# Tuning a nanobody against a SpoOB helical domain

The starting design was a nanobody of 113 residues, modelled against a SpoOB alpha-helical domain-containing protein from Bacillales. Residues are numbered sequentially along each chain, not by an antibody scheme.

Target: METEKLTVGKALKFARHDFLNELQLMLLYMDLEDTPNARRTLLEATERMRHISMLEKLHMPKTEVWLSTFEWNHTVFSKKIKCNIVAGNRVAEDYAVADYLEQLICAIEKVVDPLEEYIVHIDVGATQDEWSIQLTIEGPLSEIPLKSQTVEGFQVSKICKDEQWTFTLSGQ

Starting nanobody: QVQLVESGGGLVQPGRSLRLSCAASGYSFSFLVLAWYRQAPGKQRELVASISPFGRTIYADSVKGRFTISRDNGKNTVYLQMNSLKPEDTAVYYCNVPYSDYWGQGTQVTVSS

Modelled complex:
């Protein structure tokens, strides 16, 4: 898999495998007559798909694709995404936001243990006029070099507390 | 296609341990749910344990607490650590991608005095 480019064919392949894996787990629990875990697996998958489908309300298609697919190119990470997006007419530099997110995840990847797995909690929020994307990562991370690129149209903040790094991109 | 090769079976005394290995090739191992099934003579094949790409495990009640499934994505290998073996664990053990046609040829485990 290429680290810089995701083709439509590769995206369909990865999406089918993710979906198949969820179905396999549900079927295995059903075969074991473990209804509580089968139900939990289904509800978790449904919730994940609902939040991912809300991303198109941002009207930031490059950023939407990045948020939906980055873990396929950065396999040390898995994501948990939550969205609270009000429909609105927000102006955003979509390419600059997506590019910054890629630079950020690459910088984080350089300082994490490649033999471990890290969960990236992503909170996407938008009102009529404002938007935010927040990435939160837990772990015994060394200093994360946040390279400041001057980007027009959005703000970036970084907070480190108790071995938890929070990065917030926001704009209007 | 996926090829699966099991190894590590043998004859052991009750109460002892064995570790089975399943080597996978031909497909990206890191994306697969993998499972161990077993079949004793005259019985239907039954699930023993499974493991997802991110390490979520499922165990049959009959082996819970005694068997541990694990995976090494760097070596494209799934393991089944079998502790406290009982005569009823005697079976051919198969590695499989659940609900698919991808099966190994099996490795015999015999637990006998």
């Amino acid at each position: 898999m290429e680290t810089e480019k995701l083709t439509v064919g590769k995206a369909l392949k990865f999406a089918r495998h993710d979906f198949l894996n969820e179905l396999q787990l549900m079927l295995l629990y059903m075969d074991l007559e473990d209804t509580p875990n089968a139900r939990r697996t289904l509800l978790e998958a449904t919730e994940r798909m609902r939040h991912i489908s809300m991303l198109e309300k941002l009207h930031m298609p490059k950023t939407e694709v990045w948020l939906s697919t980055f873990e396929w190119n950065h396999t040390v990470f898995s994501k948990k995404i939550k969205c609270n997006i009000v429909a609105g007419n927000r102006v955003a530099e979509d390419y600059a936001v997506a590019d910054y997110l890629e630079q950020l995840i690459c910088a984080i990847e350089k300082v994490v243990d490649p033999l471990e797995e890290y969960i990236v909690h992503i909170d996407v929020g938008a009102t009529q006029d404002e938007w935010s994307i927040q990435l939160t990562i837990e772990g015994p991370l060394s200093e994360i070099p946040l390279k400041s690129q001057t980007v027009e149209g959005f703000q970036v903040s970084k907070i480190c507390k108790d071995e938890q790094w929070t990065f917030t991109l926001s704009g209007q | 296609q996926v090829q699966l090769v099991e190894s590590g079976g043998g004859l052991v005394q009750p109460g002892r341990s064995l570790r089975l290995s399943c080597a996978a090739s031909g497909y990206s191992f890191s994306f697969l749910v993998l499972a161990w099934y077993r079949q004793a003579p005259g019985k239907q094949r039954e699930l023993v344990a499974s493991i997802s790409p991110f390490g979520r495990t499922i165990y049959a009640d009959s082996v819970k607490g005694r068997f541990t499934i694990s995976r090494d994505n760097g070596k494209n290998t799934v393991y089944l650590q079998m502790n406290s073996l009982k005569p009823e664990d005697t079976a051919v053990y198969y590695c499989n991608v659940p609900y698919s046609d991808y099966w190994g040829q099996g490795t015999q485990v015999t637990v006998s005095s």

The nanobody lay along a target helix. Its CDR1 residues Y27 and F31 met the target's H17, CDR2 covered L25, L28 and Y29, and CDR3 reached Q24 through D31. The framework's L47 rested against the target's L28 and L32.

Every structure here, and every gain, loss or tie, was computed rather than measured. Each variant was compared with the parent, the best design up to that point. Swaps always refer to nanobody residues.

## F54→Y + T57→K

As a result of these CDR2 swaps, predicted affinity increased. F54 had packed against the target's S78. Tyrosine kept that contact and added a hydrogen bond to the target's D18, whose carboxylate is a natural partner for a hydroxyl. Position 57 only grazed the target's Y29, before and after. The new bond is a plausible explanation, but neither swap was tested alone. Both were carried forward.

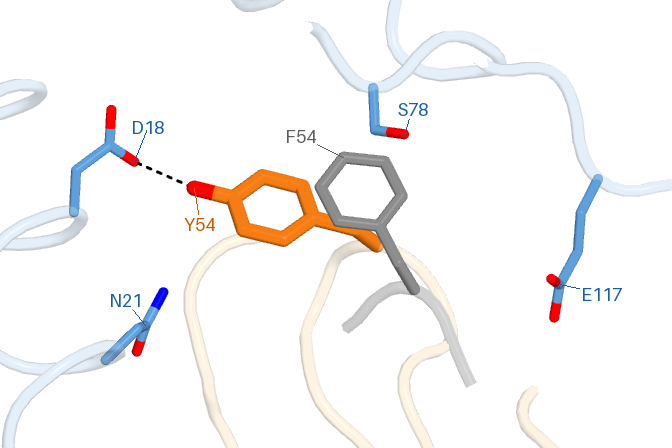
F54→Y beside the target's D18, N21 and S78, with the old side chain gray, the new one orange and target residues blue. Dashes in these pictures mark polar contacts in a single prediction; only those that persist from model to model count as bonds in the text.

## I58→W

Introduced into the parent, I58→W produced a large loss in predicted binding. This CDR2 isoleucine had nestled against the target's L28 and Y29, and with tryptophan the complex could not be modelled confidently. Both residues are hydrophobic, so a poor fit seems the likely trouble.

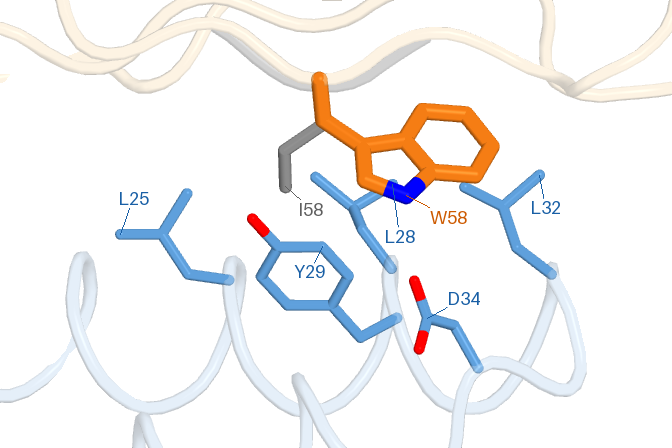
I58→W laid onto the parent's pose, near the target's L25, L28 and Y29.

## Y99→V

With Y99→V in CDR3, the modelled association deteriorated sharply. The tyrosine had packed against the target's Q24, L27, L28 and D31, and hydrogen-bonded to D31 and the backbone of L27 and L28. The variant had no reliable pose. Valine offers neither a broad ring nor a hydroxyl, so it probably could do neither job.

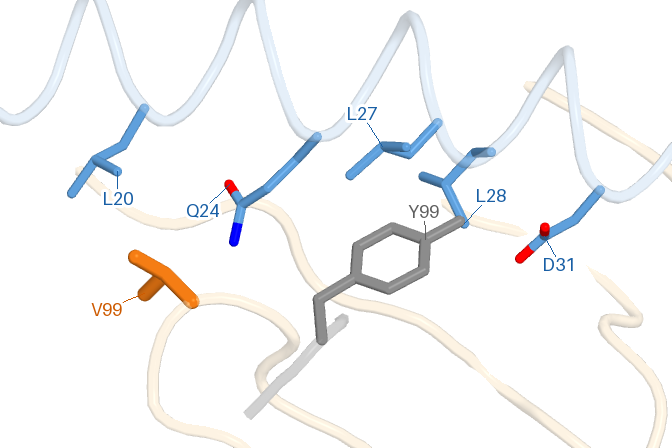
Y99→V laid onto the parent's pose, near the target's Q24, L27, L28 and D31.

## I58→L

Relative to the parent, I58→L greatly weakened the predicted association. The packing on the target's L28 and Y29 gave way to an uncertain placement. Leucine is the same size as isoleucine but branches farther from the backbone, which suggests that shape matters here.

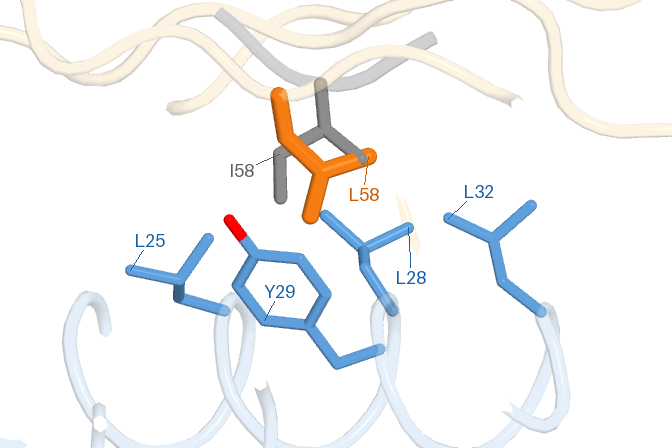
I58→L with the target's L25, L28, Y29 and L32.

## F31→R + V97→H

The variant carrying F31→R + V97→H was predicted to bind far more weakly than the parent. In CDR1, F31 had lain against the target's F14 and H17, while V97 in CDR3 had only brushed Q24. No dependable pose emerged. A charge may sit poorly against those rings, but the histidine could also be responsible.

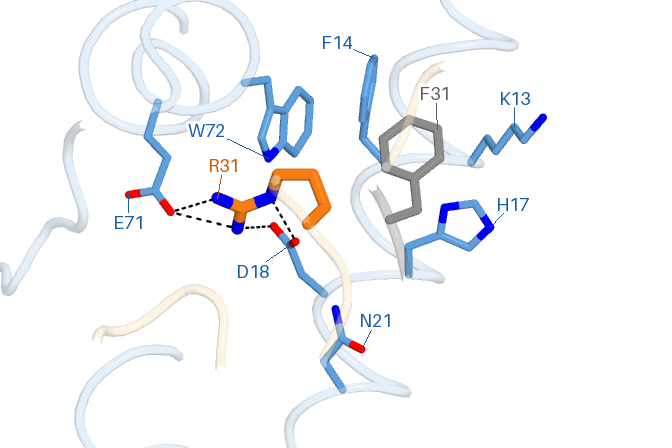
F31→R among the target's K13, F14, H17 and W72.

## Y59→W + P98→N

After Y59→W + P98→N, predicted affinity fell steeply. Y59 in CDR2 had scarcely reached the target's L32, whereas P98 in CDR3 had packed on L28 and made a backbone hydrogen bond to Q24. The variant's position was unresolved. Losing proline's rigidity may have loosened CDR3, though the two swaps cannot be separated.

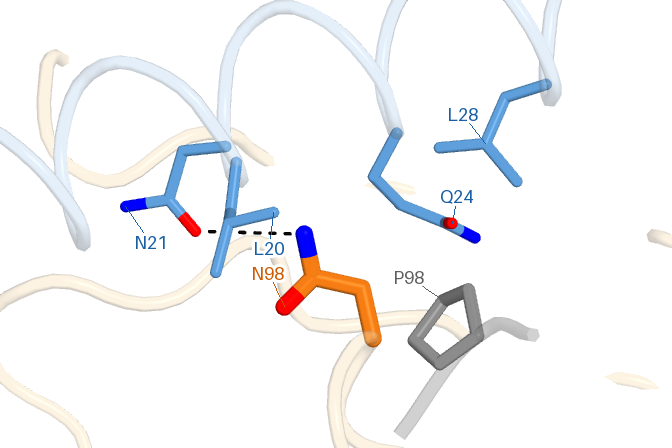
P98→N near the target's N21, Q24 and L28.

## F31→V

In the parent, F31→V produced no net change in predicted binding. Valine still packed against the target's F14 and H17. Its backbone also bonded to N21, and the nanobody's S30 picked up the target's T75. An aromatic ring therefore seemed optional here. With no clear gain, the parent kept F31.

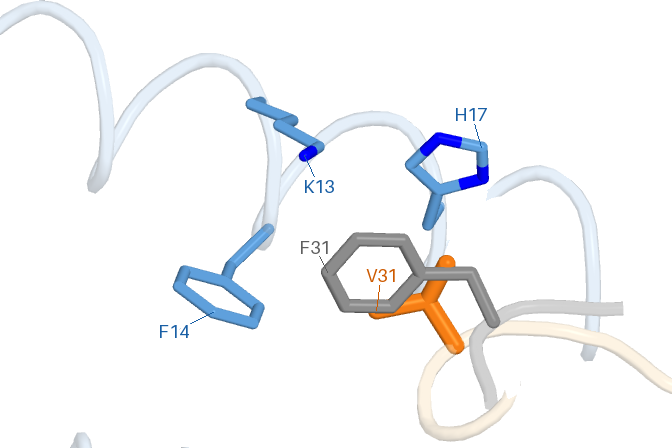
F31→V beside the target's K13, F14 and H17.

## I58→F

With I58→F, the modelled association worsened drastically. Isoleucine's fit against the target's L28 and Y29 was again replaced by no trustworthy arrangement. Tryptophan, leucine and phenylalanine all lack isoleucine's branch next to the backbone, which may be what this surface or the local strand needs.

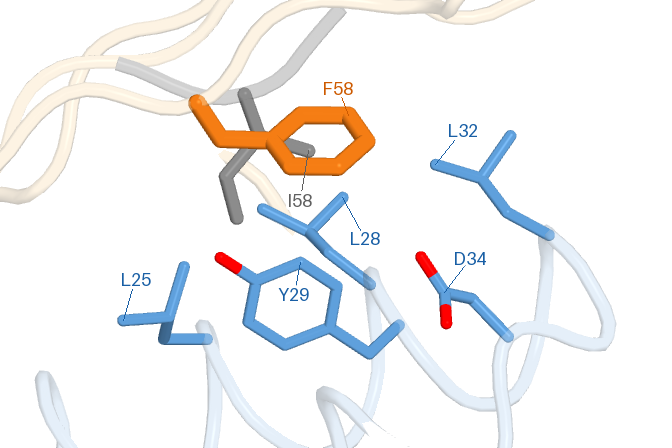
I58→F with the target's L25, L28, Y29 and L32.

## G55→N

Compared with the parent, G55→N strengthened the predicted association. This CDR2 glycine had barely reached the target's E117, while asparagine hydrogen-bonded to the backbone of P114 in the same loop. The nanobody's K57 also gained a bond to the backbone of L115, and Y54 gained packing on D18 and T75. Asparagine tolerates many turn shapes favored by glycine, so it may have preserved the turn while adding a polar grip. The swap joined the parent.

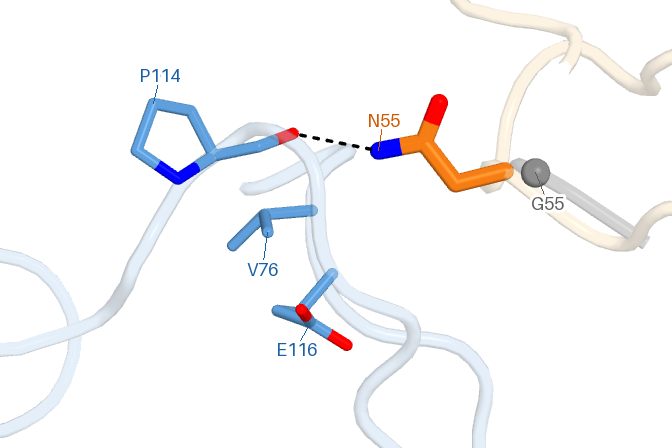
G55→N next to the target's V76, P114 and E116.

## R56→S

The R56→S variant's predicted binding was much weaker than the parent's. By now this CDR2 arginine only skimmed the target's E44, S78 and E117, and serine only skimmed L25. The larger changes were next door: N55 and K57 lost their bonds to the target's backbone, and Y54 lost its packing on T75. Arginine may help position CDR2, perhaps through attraction to the nearby glutamates.

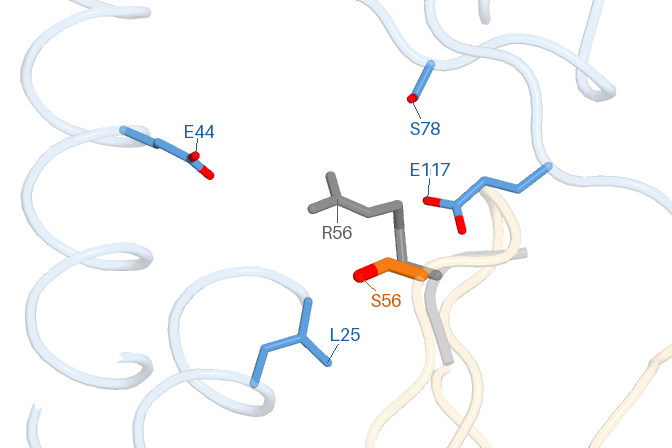
R56→S near the target's L25, E44, S78 and E117.

## S28→W

As a result of S28→W in CDR1, predicted affinity decreased. Serine had made no consistent contact, and tryptophan packed against the target's K13, F14 and H17. However, the nanobody's Y27 lost both its packing and its hydrogen bond to H17, while F31 traded the target's K13 for W72. The big ring apparently displaced more useful interactions than it supplied. S28 stayed.

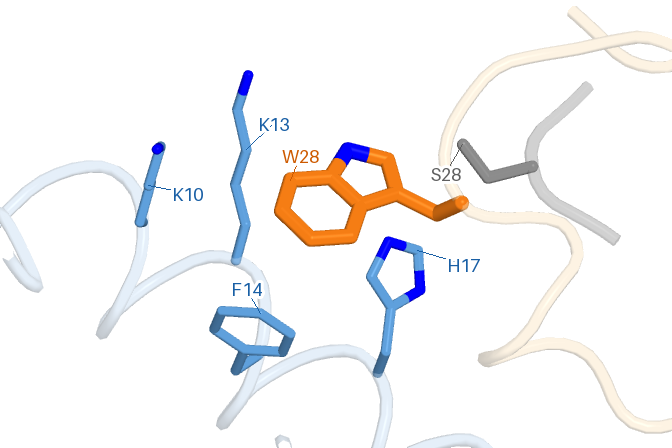
S28→W beside the target's K13, F14 and H17.

## P53→T

Placed in the parent's CDR2, P53→T left predicted binding about the same. Proline had packed on the target's N21, and threonine hydrogen-bonded to it instead. Meanwhile, the backbone of the nanobody's F31 lost its own bond to N21. This looked like an even exchange, and proline was retained.

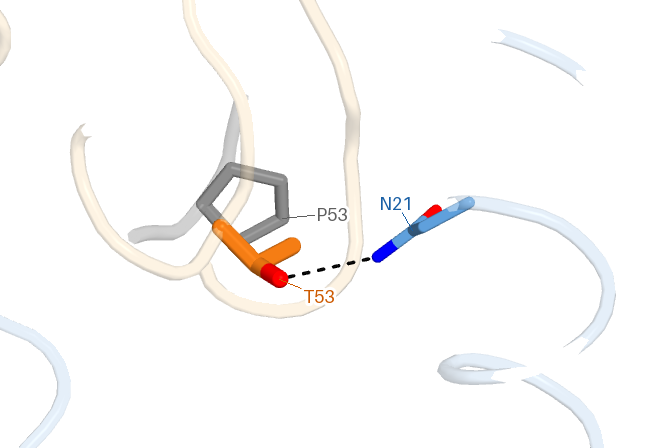
P53→T beside the target's N21.

## S50→D

With S50→D in CDR2, the modelled association declined severely. Serine had only just touched the target's L28, and the aspartate variant could not be placed with confidence. Burying a charge beside a leucine is costly, which could explain why such a minor contact was so sensitive.

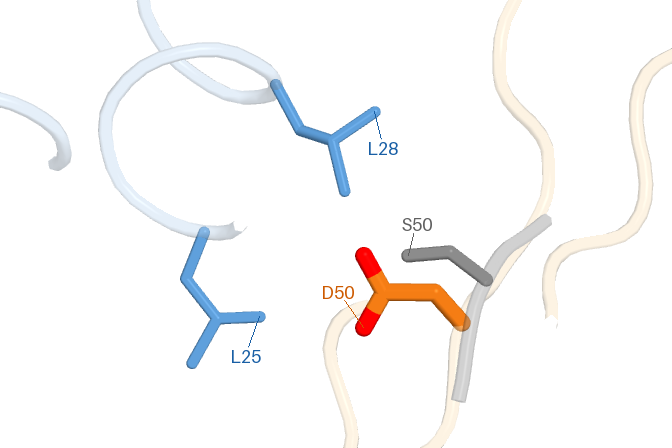
S50→D near the target's L25 and L28.

## S30→R

Against the parent, S30→R strengthened the predicted association. This CDR1 serine had no stable contact. Arginine packed on the target's F14 and hydrogen-bonded to the backbone of W72, plausibly because its long chain can lie along a ring while its tip reaches a carbonyl. The swap was carried forward.

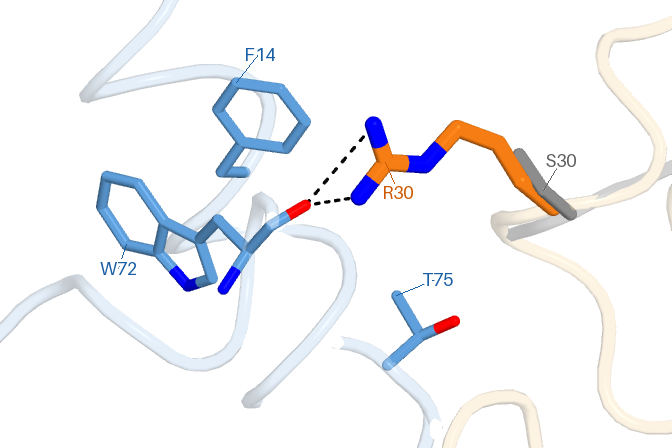
S30→R with the target's F14, W72 and T75.

## R56→I + P98→R

The R56→I + P98→R variant was predicted to bind far less well than the parent. R56 had been resting on the target's S78, and P98 had held Q24 and L28. No convincing pose remained. Either swap could be responsible, since each position had already figured in a large loss.

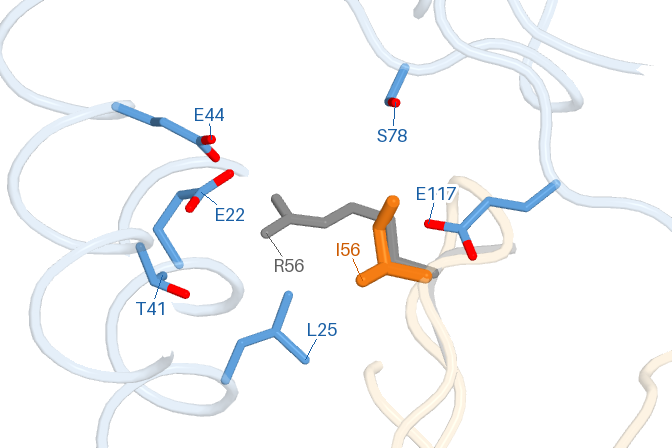
R56→I laid onto the parent's pose, near the target's E44, S78 and E117.

## Y54→V + Y59→I

Following Y54→V + Y59→I, predicted affinity dropped. Y54 had hydrogen-bonded to the target's D18 and packed against D18, E71, T75, F77 and S78, whereas valine merely brushed T75 and F77. Position 59 lost only a faint touch on L32. The emptied site at 54 is the likelier cause, though it was not isolated.

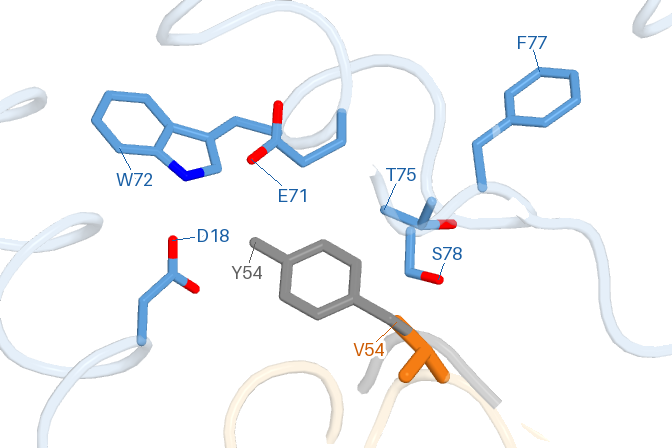
Y54→V among the target's D18, E71, T75, F77 and S78.

## Y54→N + R56→P

Introduced together, Y54→N + R56→P produced a large loss in predicted binding. Asparagine kept only the target's S78 from tyrosine's contacts, and proline left S78 for a glancing touch on L25. The nanobody's R30 moved from the target's F14 to T75, F31 lost K13, and S52 lost L25. The changes reached CDR1, suggesting a wider shift that cannot be assigned to either swap.

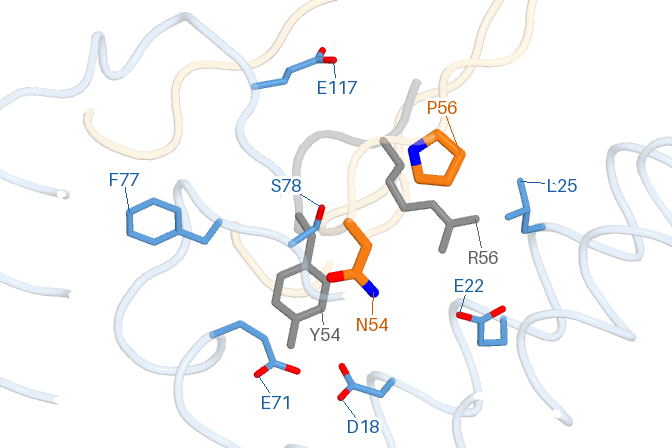
Y54→N + R56→P near the target's D18, L25, F77 and S78.

## R56→G

With R56→G, the modelled association deteriorated greatly. Arginine's packing on the target's S78 became a marginal contact with E117. The nanobody's N55 gained packing on E117, but N55 and K57 lost their bonds to the backbone of P114 and L115, as with serine. Arginine's own contacts do not explain losses this large, so a supporting role remains the best guess.

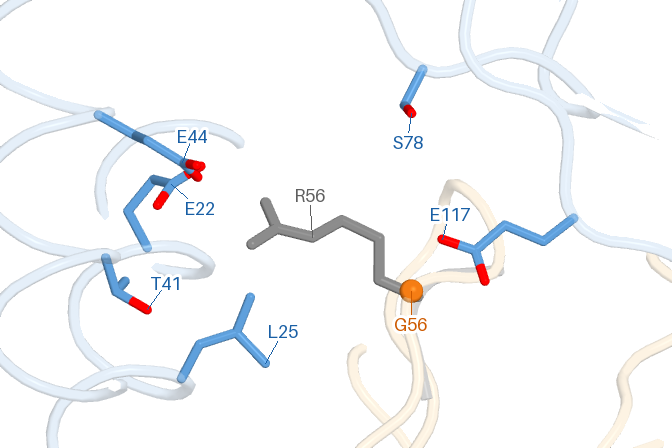
R56→G near the target's E44, S78 and E117.

## The final design

The best design overall carried S30→R + F54→Y + G55→N + T57→K. It was predicted to bind far better than the start, with a confidently modelled interface.

Final nanobody: QVQLVESGGGLVQPGRSLRLSCAASGYSFRFLVLAWYRQAPGKQRELVASISPYNRKIYADSVKGRFTISRDNGKNTVYLQMNSLKPEDTAVYYCNVPYSDYWGQGTQVTVSS

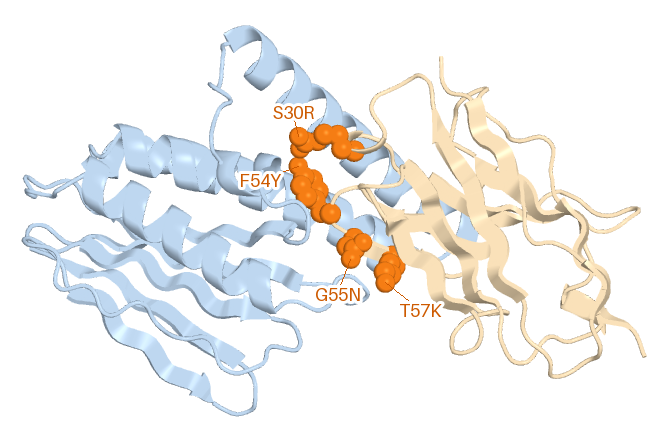
The final complex, with the target pale blue, the nanobody pale orange and side chains that differ from the start as orange spheres.

## What this target wants

The predictions favor a closely fitted core on the target's helix from Q24 to L32. On the nanobody, that means isoleucine at 58 against L25, L28 and Y29, and tyrosine at 99 for both packing and hydrogen bonds. Proline at 98 is worth keeping, although it was only replaced alongside other swaps.

Around that core, they favor polar side chains that reach the target's backbone: arginine at 30 for W72, and asparagine at 55 for P114 and E116. K57 bonded to the same loop, though its contribution was never isolated. Tyrosine at 54 suits the site between D18 and S78, and arginine at 56 was preferred in every comparison. There was some latitude at 31, which accepted valine, and at 53, which accepted threonine.

The predictions argue against aspartate at 50, leucine or aromatic rings at 58, shrinking 56 or 99, and bulk at 28 that disturbs Y27's hold on the target's H17.